# Designing a nanobody against a DUF4325 domain-containing protein

Target, a DUF4325 domain-containing protein from Alphaproteobacteria: MMMQTIDLDRLTGNGKVHNLSGHVRGLAARTEFGLDDLDTASAQVRVIVPDHVYSLSPSFVQGLFSASVKALGNNPATFFSHYEIVASELVRRQIDRAMLNITLDRDFTAN

Starting nanobody, numbered sequentially along the chain: EVQLVESGGGLVQAGGSLRLSCVASGIDISSDYVAWYRQPPGNERDWVATILDDETGYADSVKGRFTVSRDNAKNTLYLQMNSLEPEDTATYYCWDKEENIWGQGTLVTVSS

Predicted complex (target, then binder):
């Protein structure tokens, strides 16, 4: 199975940013990494979150992945078979929670 | 050996209720992302409900009628299904994301 890798370290300004937040920043990241195209490809996508990133906010995850969830049929098993998340336990759990709320077809607020 | 085993399926009339169980062995699912899916006859497997920690999520078709829960002492996932409709007829599966494993399924038939 082919694998494409995206590394979120490209968003951290040489490690200066430790928290990825903001829906607009998530959308920009989605565009930068070409996720629309990767969602239609058969290759699995490995997403690397570097260890110096301590959190991804729900709004960032929504901006990055909401369109992918929709493209993959609002099906968590399909999403996680397409996307392999390589991150700390804490960040993986943040992503899993955000993904649960995305499958509810809801927008997150920064509250 | 890691295993998920569903039970509780059966024949029920429309409007009725059933409670499905999924017992895990070989792994502790108490903090895992675990979900219920269903496969209607001749169709693909559709997502039904998820539980992660204290959070739950539901497909639109089952909201308000189905409740997912778990009993960590018994390492068991539940699906309470109320107000059943013939369209709920399917084989129901549980899925654990962490191990990417499925149970064998339990058949639910809802008669009109």
């Amino acid at each position: 199975m082919m694998m494409q890798t995206i590394d979120l370290d490209r968003l951290t300004g040489n490690g200066k940013v430790h928290n990825l937040s903001g829906h607009v920043r998530g959308l920009a990241a989605r565009t930068e990494f070409g996720l629309d195209d990767l969602d239609t490809a058969s290759a699995q996508v490995r997403v690397i979150v570097p260890d110096h990133v301590y959190s991804l906010s729900p709004s960032f995850v929504q901006g990055l992945f909401s369109a992918s969830v929709k493209a993959l049929g609002n099906n968590p098993a399909t999403f996680f078979s397409h996307y392999e998340i390589v991150a700390s336990e804490l960040v993986r759990r943040q992503i899993d929670r955000a993904m649960l709320n995305i499958t509810l077809d809801r927008d997150f607020t920064a509250n | 050996e890691v295993q998920l085993v569903e039970s509780g399926g059966g024949l029920v009339q429309a409007g009725g209720s059933l409670r499905l169980s999924c017992v895990a062995s070989g792994i502790d699912i108490s903090s895992d992302y675990v979900a219920w899916y269903r496969q209607p006859p001749g169709n693909e497997r559709d997502w039904v409900a998820t539980i992660l920690d204290d959070e739950t999520g539901y497909a639109d078709s089952v909201k308000g009628r189905f409740t997912v829960s778990r009993d960590n002492a018994k390492n068991t996932l539940y699906l309470q299904m109320n107000s059943l409709e013939p369209e709920d007829t399917a084989t129901y599966y549980c899925w654990d994301k962490e191990e990417n494993i499925w149970g064998q399924g339990t058949l639910v038939t809802v008669s009109s």

All structures here, and all judgments of whether a change helps, harms or preserves binding, are computed rather than measured.

## 1. Lys97Val

What happens when valine replaces the nanobody's Lys97, in CDR3?

Result: The substitution is predicted to be strongly deleterious. Lys97 lies against the target's Phe80 and Asp96 and forms a salt bridge with the aspartate. Valine is short and uncharged, so it probably cannot do this job, and the mutant has no reliable modelled complex. Lysine stays.

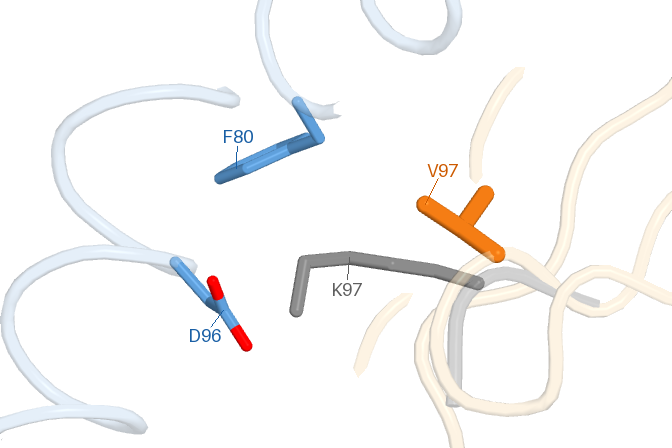
Lys97Val, laid onto the earlier design's pose near target Phe80 and Asp96, with the old side chain gray, the new one orange and target residues blue. Dashes in these pictures mark polar contacts in a single prediction; the text goes by what most predictions agree on, which may be fewer bonds.

## 2. Ser31Tyr

How does a tyrosine fare in place of Ser31, in CDR1?

Result: It is predicted to be neutral. Both residues hydrogen-bond to target Arg93 through their backbone, which may explain why the side chain matters little. Elsewhere, the nanobody's Arg45 gains a backbone hydrogen bond to target Asn75, while its Lys97 comes near the like charge of target Arg92. Serine is kept.

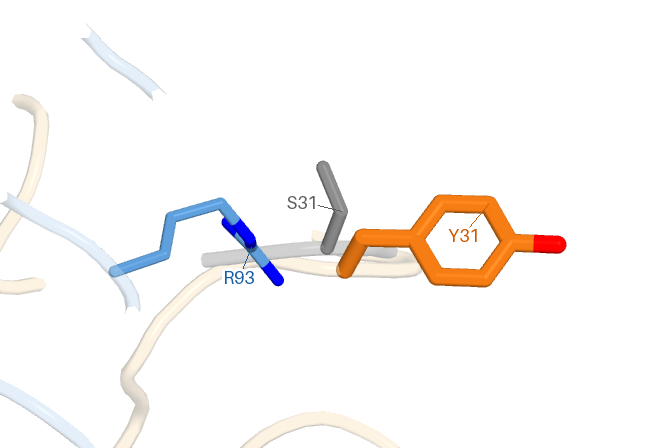
Ser31Tyr beside target Arg93.

## 3. Lys97Ser

What does a small polar residue, serine, do at CDR3 position 97?

Result: Predicted affinity is far lower, and no convincing binding mode emerges. Serine can form hydrogen bonds, but it lacks both the long chain that rests on target Phe80 and the charge that pairs with target Asp96. Polarity alone seems insufficient, so the starting design stands.

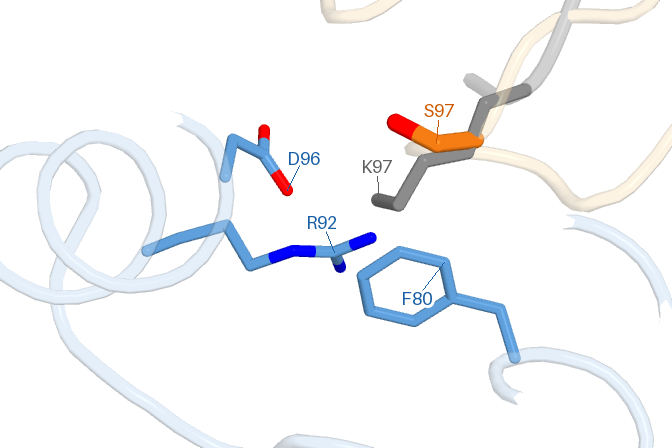
Lys97Ser with target Phe80, Arg92 and Asp96.

## 4. Glu55Val + Trp95Ser

What follows from valine at CDR2 position 55 together with serine at CDR3 position 95?

Result: This mutant is much less likely to bind, by the model, and cannot be placed on the target with confidence. In the starting design, Glu55 touches target Arg97, and Trp95 covers the helical target residues Pro76 and Ala77. Losing the acid, the large ring or both could be responsible. Neither substitution is kept.

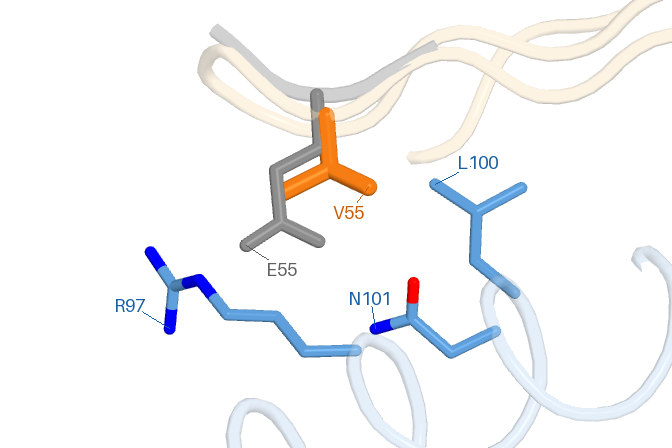
Glu55Val, laid onto the earlier design's pose, with target Arg97, Leu100 and Asn101.

## 5. Trp95Tyr

What is the effect of exchanging one aromatic residue for another at the nanobody's position 95?

Result: The exchange is predicted to be severely damaging, and the modelled complex becomes unreliable. Target Pro76 and Ala77 offer a nonpolar surface that suits tryptophan's broad double ring. Tyrosine, like serine before it, is smaller and carries a hydroxyl, so it may cover that surface poorly. Trp95 remains.

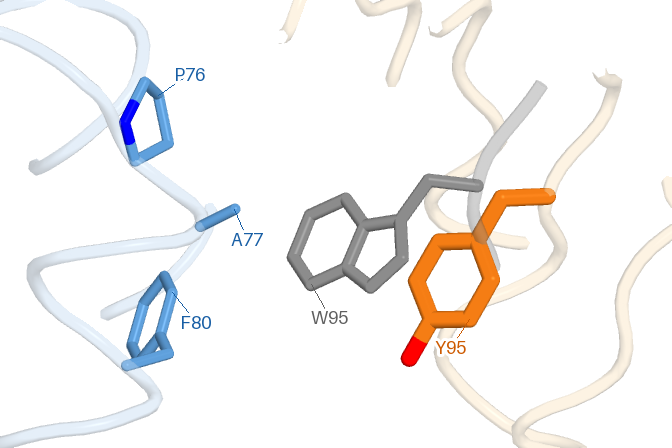
Trp95Tyr with target Pro76, Ala77 and Phe80.

## 6. Tyr33Leu

How does the design respond to leucine in place of Tyr33, in CDR1?

Result: Predicted affinity increases. Tyrosine sits against target Pro76 and Phe80, whereas leucine leans on target Asp96. The nanobody's Glu55 also stops packing against target Arg97. These contacts do not clearly explain the gain, though a smaller nonpolar side chain may fit more easily between the target's helices. This mutant becomes the best design so far.

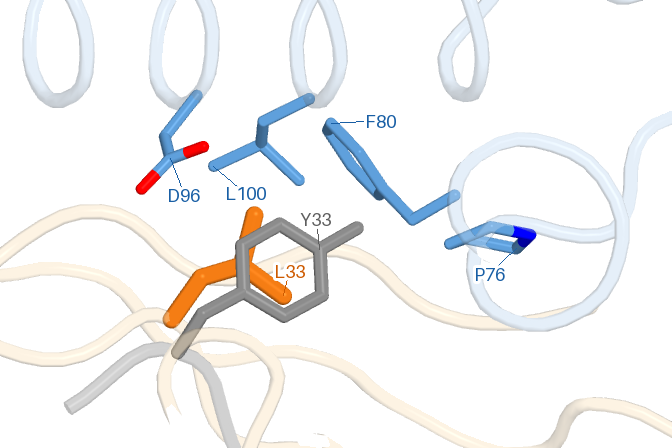
Tyr33Leu with target Pro76, Phe80, Asp96 and Leu100.

## 7. Leu33Lys

What if the same CDR1 position carries a lysine?

Result: Predicted affinity drops sharply, and the model finds no trustworthy arrangement of the two proteins. Leu33 touches target Asp96, so a positive charge might look attractive. However, that aspartate already pairs with the nanobody's Lys97, and the surroundings include the target's nonpolar Pro76 and Leu100. Another charge may be costly to bury here. Leucine is retained.

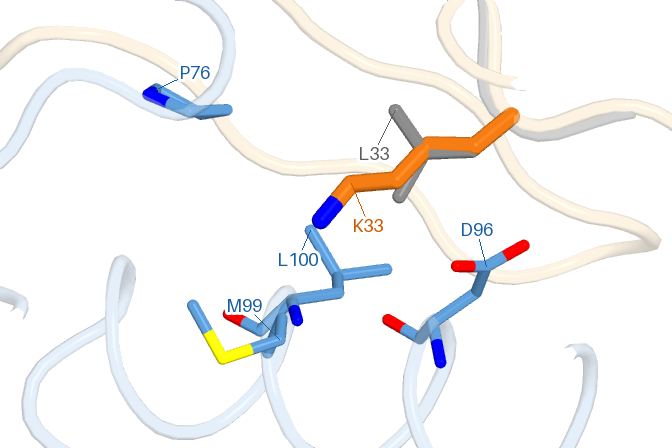
Leu33Lys, laid onto the earlier design's pose, with target Pro76, Asp96, Met99 and Leu100.

## 8. Gly57Tyr

What comes of replacing Gly57, in CDR2, with tyrosine?

Result: The substitution is predicted to be highly deleterious. Glycine only grazes target Leu104, while tyrosine reaches target Leu100. The nanobody's Trp47 and Leu52 gain contacts with target Leu104 and Arg93, respectively, but Leu52 leaves target Asp96 and Trp95 leaves target Pro76. The bulky ring appears to shift the nanobody off useful contacts, and it is not carried forward.

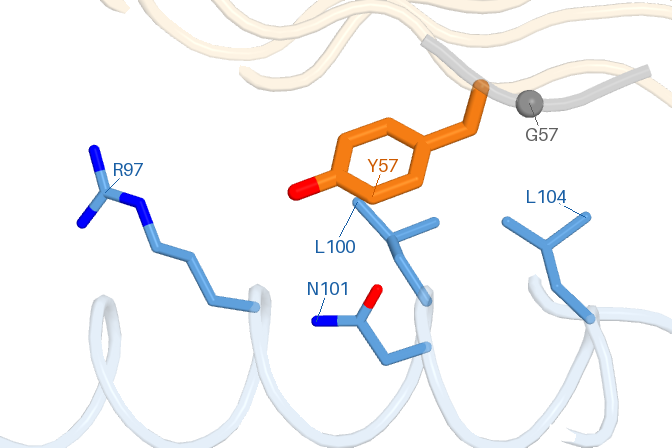
Gly57Tyr with target Arg97, Leu100, Asn101 and Leu104.

## 9. Glu55Asp + Thr56Ile

How do aspartate and isoleucine fare at neighboring CDR2 positions 55 and 56?

Result: The pair is predicted to be beneficial. In the best design so far, Glu55 forms a salt bridge with target Arg97. Asp55 keeps it and also pairs with Arg106, in a target loop. Position 56 only brushes target Leu104, as either threonine or isoleucine. The added charge pairing is a plausible cause, but neither substitution is tested alone. Both join Leu33 in the best design so far.

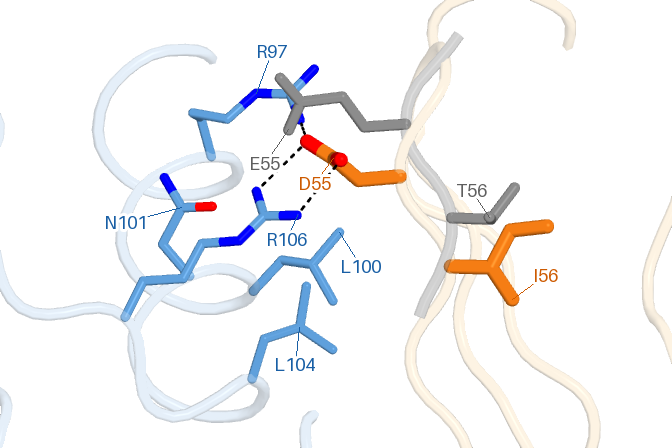
Glu55Asp + Thr56Ile with target Arg97, Leu100, Asn101, Leu104 and Arg106.

## 10. Lys97Leu

With those substitutions in place, what does leucine do at CDR3 position 97?

Result: Predicted affinity is much lower, with no dependable model of the complex. Leucine could in principle offer a greasy surface to target Phe80, but it cannot form a salt bridge with target Asp96. Hydrophobic bulk seems no replacement for lysine's charge and reach, so Lys97 stays.

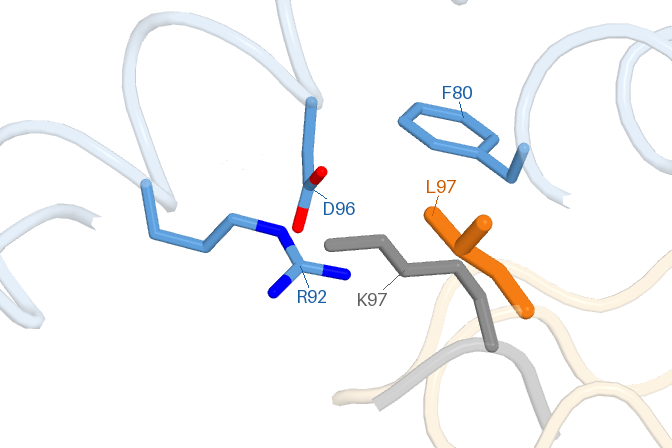
Lys97Leu with target Phe80, Arg92 and Asp96.

## 11. Leu33Ile + Leu52Arg

What happens with isoleucine at CDR1 position 33 and arginine at CDR2 position 52?

Result: The combination is predicted to be very damaging, and its placement on the target is uncertain. Both original leucines touch target Asp96, and Leu52 also lies along target Arg97. Arginine would bring positive charge toward target Arg93 and Arg97, while isoleucine branches closer to the backbone and may fit differently. Either could be at fault, and both leucines are kept.

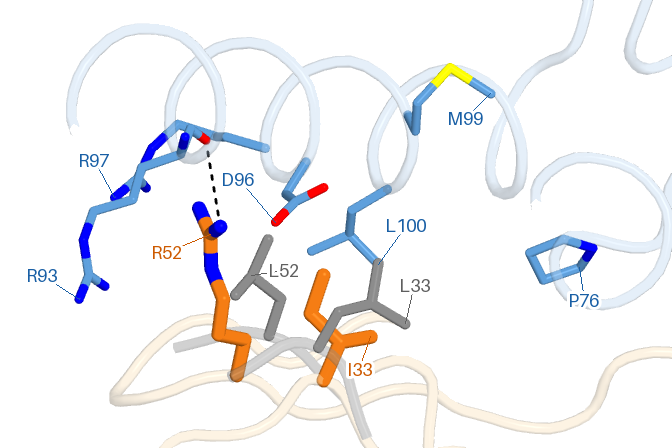
Leu33Ile + Leu52Arg with target Pro76, Arg93, Asp96, Arg97, Met99 and Leu100.

## 12. Leu52Arg + Lys97Asn

And what if arginine at CDR2 position 52 is paired with asparagine at CDR3 position 97?

Result: By the model, this mutant is far less likely to bind, and it yields no credible complex. It gives up both the leucine lying against target Asp96 and Arg97 and the lysine that touches target Phe80 and pairs with Asp96. The new arginine evidently does not make up for the lost lysine, but the two effects cannot be separated. Both substitutions are dropped.

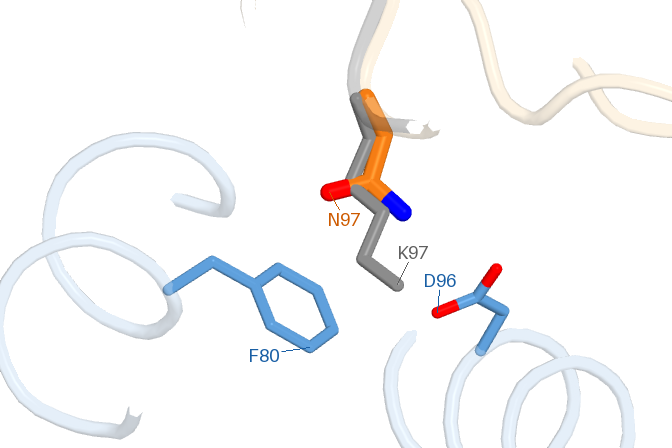
Lys97Asn, laid onto the earlier design's pose, with target Phe80 and Asp96.

## 13. Leu52Phe

How does phenylalanine compare with leucine at CDR2 position 52?

Result: Predicted affinity decreases greatly. The ring keeps leucine's contacts with target Asp96 and Arg97 and adds Arg93. Nearby, however, the nanobody's Asp53 no longer rests against target Arg97, and Asp55 loses its salt bridge to target Arg106. A larger residue may push this acidic loop out of position, costing more than the new contact gains. Leu52 remains.

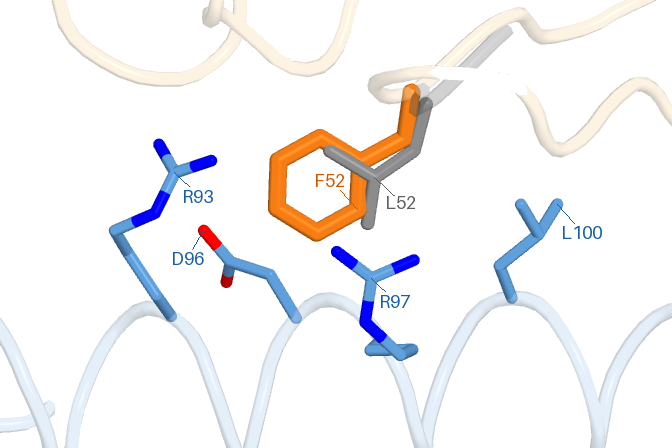
Leu52Phe with target Arg93, Asp96, Arg97 and Leu100.

## 14. Gly57Ala

What does alanine do in place of Gly57, in CDR2?

Result: The substitution is predicted to be advantageous. Glycine hardly reaches target Leu100 and Leu104, whereas alanine's methyl group settles against target Thr103 and Leu104. The nanobody's Trp47 gains contact with target Asn75, and Leu52 gains a backbone hydrogen bond to target Arg97, although Asp53 stops packing against that arginine. The methyl seems to fill a small gap without the disruption seen with tyrosine. Ala57 enters the best design so far.

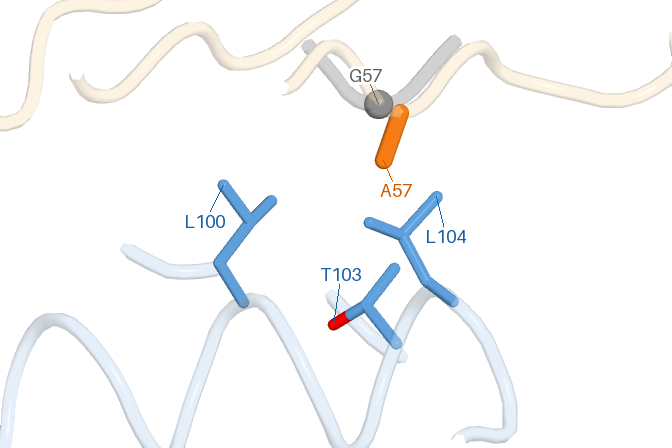
Gly57Ala with target Leu100, Thr103 and Leu104.

## 15. Ala57Ile

What is the effect of isoleucine at that same CDR2 position?

Result: Predicted affinity is far lower. Isoleucine touches target Thr103 and Leu104 just as alanine does, but the nanobody's Trp47 loses target Asn75 and Thr103, and its Thr50 loses target Leu100. A new salt bridge from the nanobody's Lys63 to target Asp107 does not compensate. The branched side chain probably props the surfaces apart, so alanine is retained.

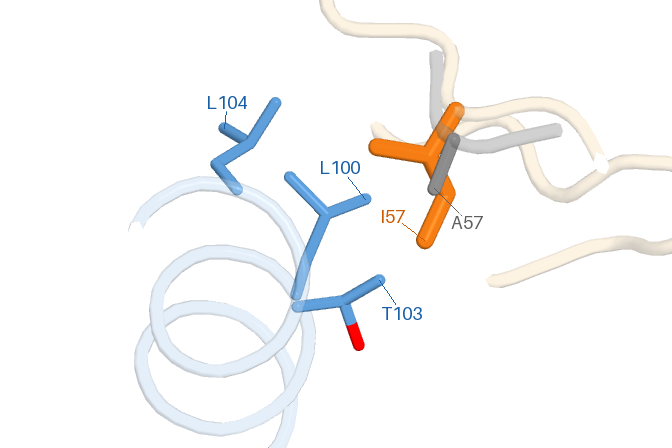
Ala57Ile with target Leu100, Thr103 and Leu104.

## 16. Lys97Ala

How does the design fare with alanine at CDR3 position 97?

Result: This substitution is predicted to be strongly deleterious, leaving no well-defined complex. A methyl group is unlikely to reach target Phe80 and cannot pair with the charge of target Asp96. Together with valine, serine and leucine, it suggests that the position needs length and positive charge, though these mutants do not tell the two apart. Lysine is kept.

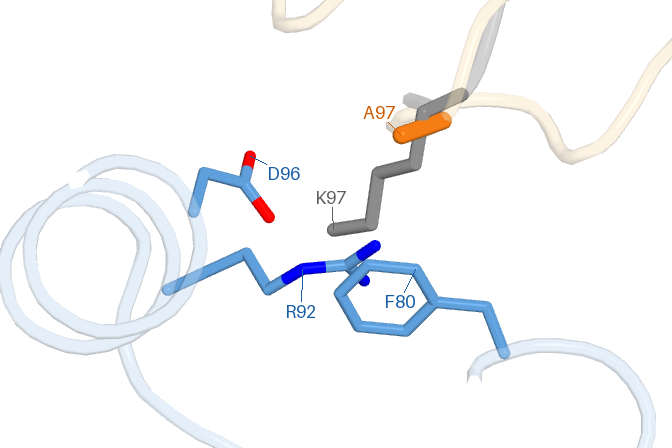
Lys97Ala with target Phe80, Arg92 and Asp96.

## 17. Thr50Leu + Ala57Met

What follows from leucine at position 50 and methionine at position 57, both in CDR2?

Result: Predicted affinity decreases. Position 50 trades target Leu100 for Pro76 and Thr103, while Met57 adds target Leu100 to alanine's contacts. The nanobody's Trp47 comes away from target Asn75 and Pro76, and Leu52 loses its backbone hydrogen bond to target Arg97. New hydrogen bonds, from the backbone of the nanobody's Arg45 to target Asn75 and from Trp47 to the backbone of target Asn74, do not offset this. The larger side chains may jointly crowd the site, and neither is kept.

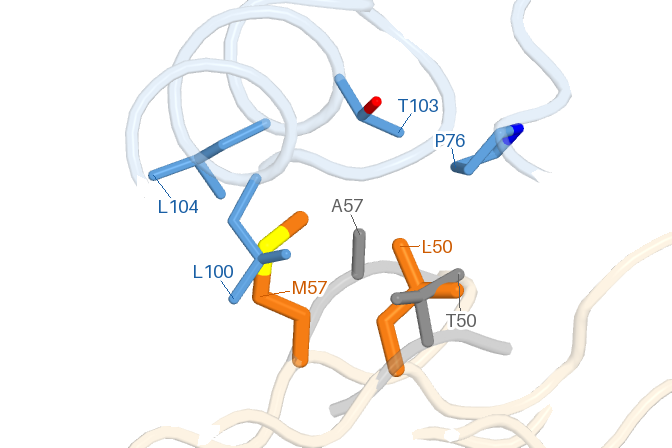
Thr50Leu + Ala57Met with target Pro76, Leu100, Thr103 and Leu104.

## 18. Asp32Tyr + Glu98His

What happens when two acids, Asp32 in CDR1 and Glu98 in CDR3, become tyrosine and histidine?

Result: The mutant is less likely to bind, by the model. Asp32 has no consistent contact with the target, while Glu98 forms a salt bridge with target Arg92 despite sitting near the like charge of target Asp96. Both new residues merely skim target Glu89. Losing the salt bridge may outweigh any relief of repulsion, although the tyrosine could also contribute. Both acids stay.

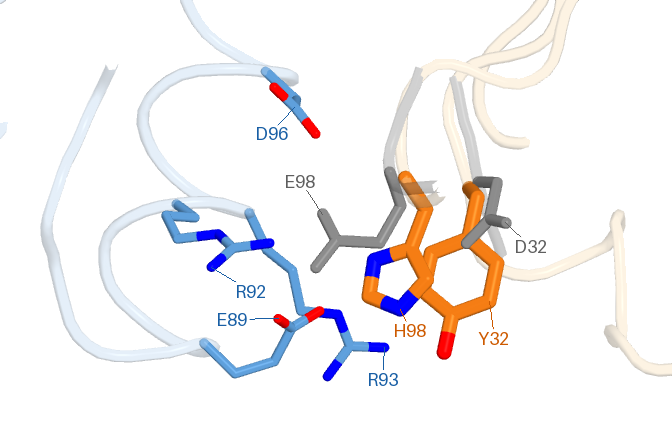
Asp32Tyr + Glu98His with target Glu89, Arg92, Arg93 and Asp96.

## What this target wants from a binder

The best design overall carries Tyr33Leu + Glu55Asp + Thr56Ile + Gly57Ala. Its predicted affinity is much higher than that of the starting design, and its interface is modelled with confidence.

Final nanobody: EVQLVESGGGLVQAGGSLRLSCVASGIDISSDLVAWYRQPPGNERDWVATILDDDIAYADSVKGRFTVSRDNAKNTLYLQMNSLEPEDTATYYCWDKEENIWGQGTLVTVSS

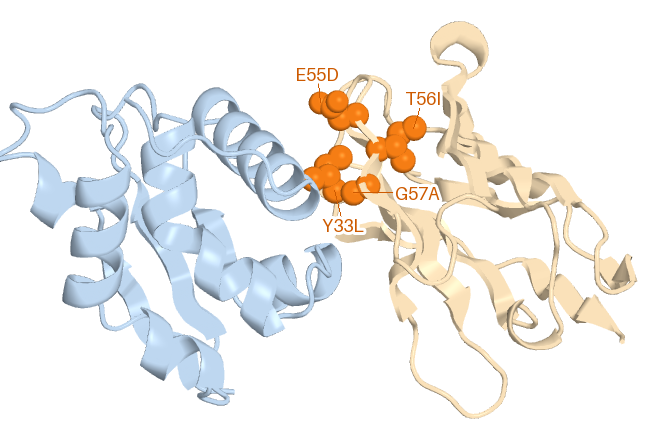
The whole final complex, with the target pale blue, the nanobody pale orange and the side chains that differ from the start as orange spheres.

The predictions favor charges matched to the target's helical surface. The nanobody's Lys97 pairs with target Asp96 and lies against Phe80, and every mutant lacking it fares far worse. Acids suit the target's arginines: Asp53 meets Arg97, Asp55 meets Arg97 and Arg106, and Glu98 meets Arg92.

Around target Asn75, Pro76 and Ala77, the predictions favor keeping the nanobody's aromatic residues. Trp95 does not tolerate even tyrosine. Framework residues Tyr37, Trp47 and Trp102 also contact this patch, though none is varied here.

Elsewhere, the predictions favor modest nonpolar side chains: leucine at position 33 against target Pro76 and Asp96, leucine at 52 against target Asp96 and Arg97, and alanine at 57 against target Thr103 and Leu104, with Thr50 beside target Leu100. Position 31 binds through its backbone and accepts either serine or tyrosine.

They disfavor lysine at position 33, phenylalanine at 52 and side chains larger than alanine at 57. On this target, a residue that gains contacts of its own can still lower predicted affinity, apparently by displacing its neighbors.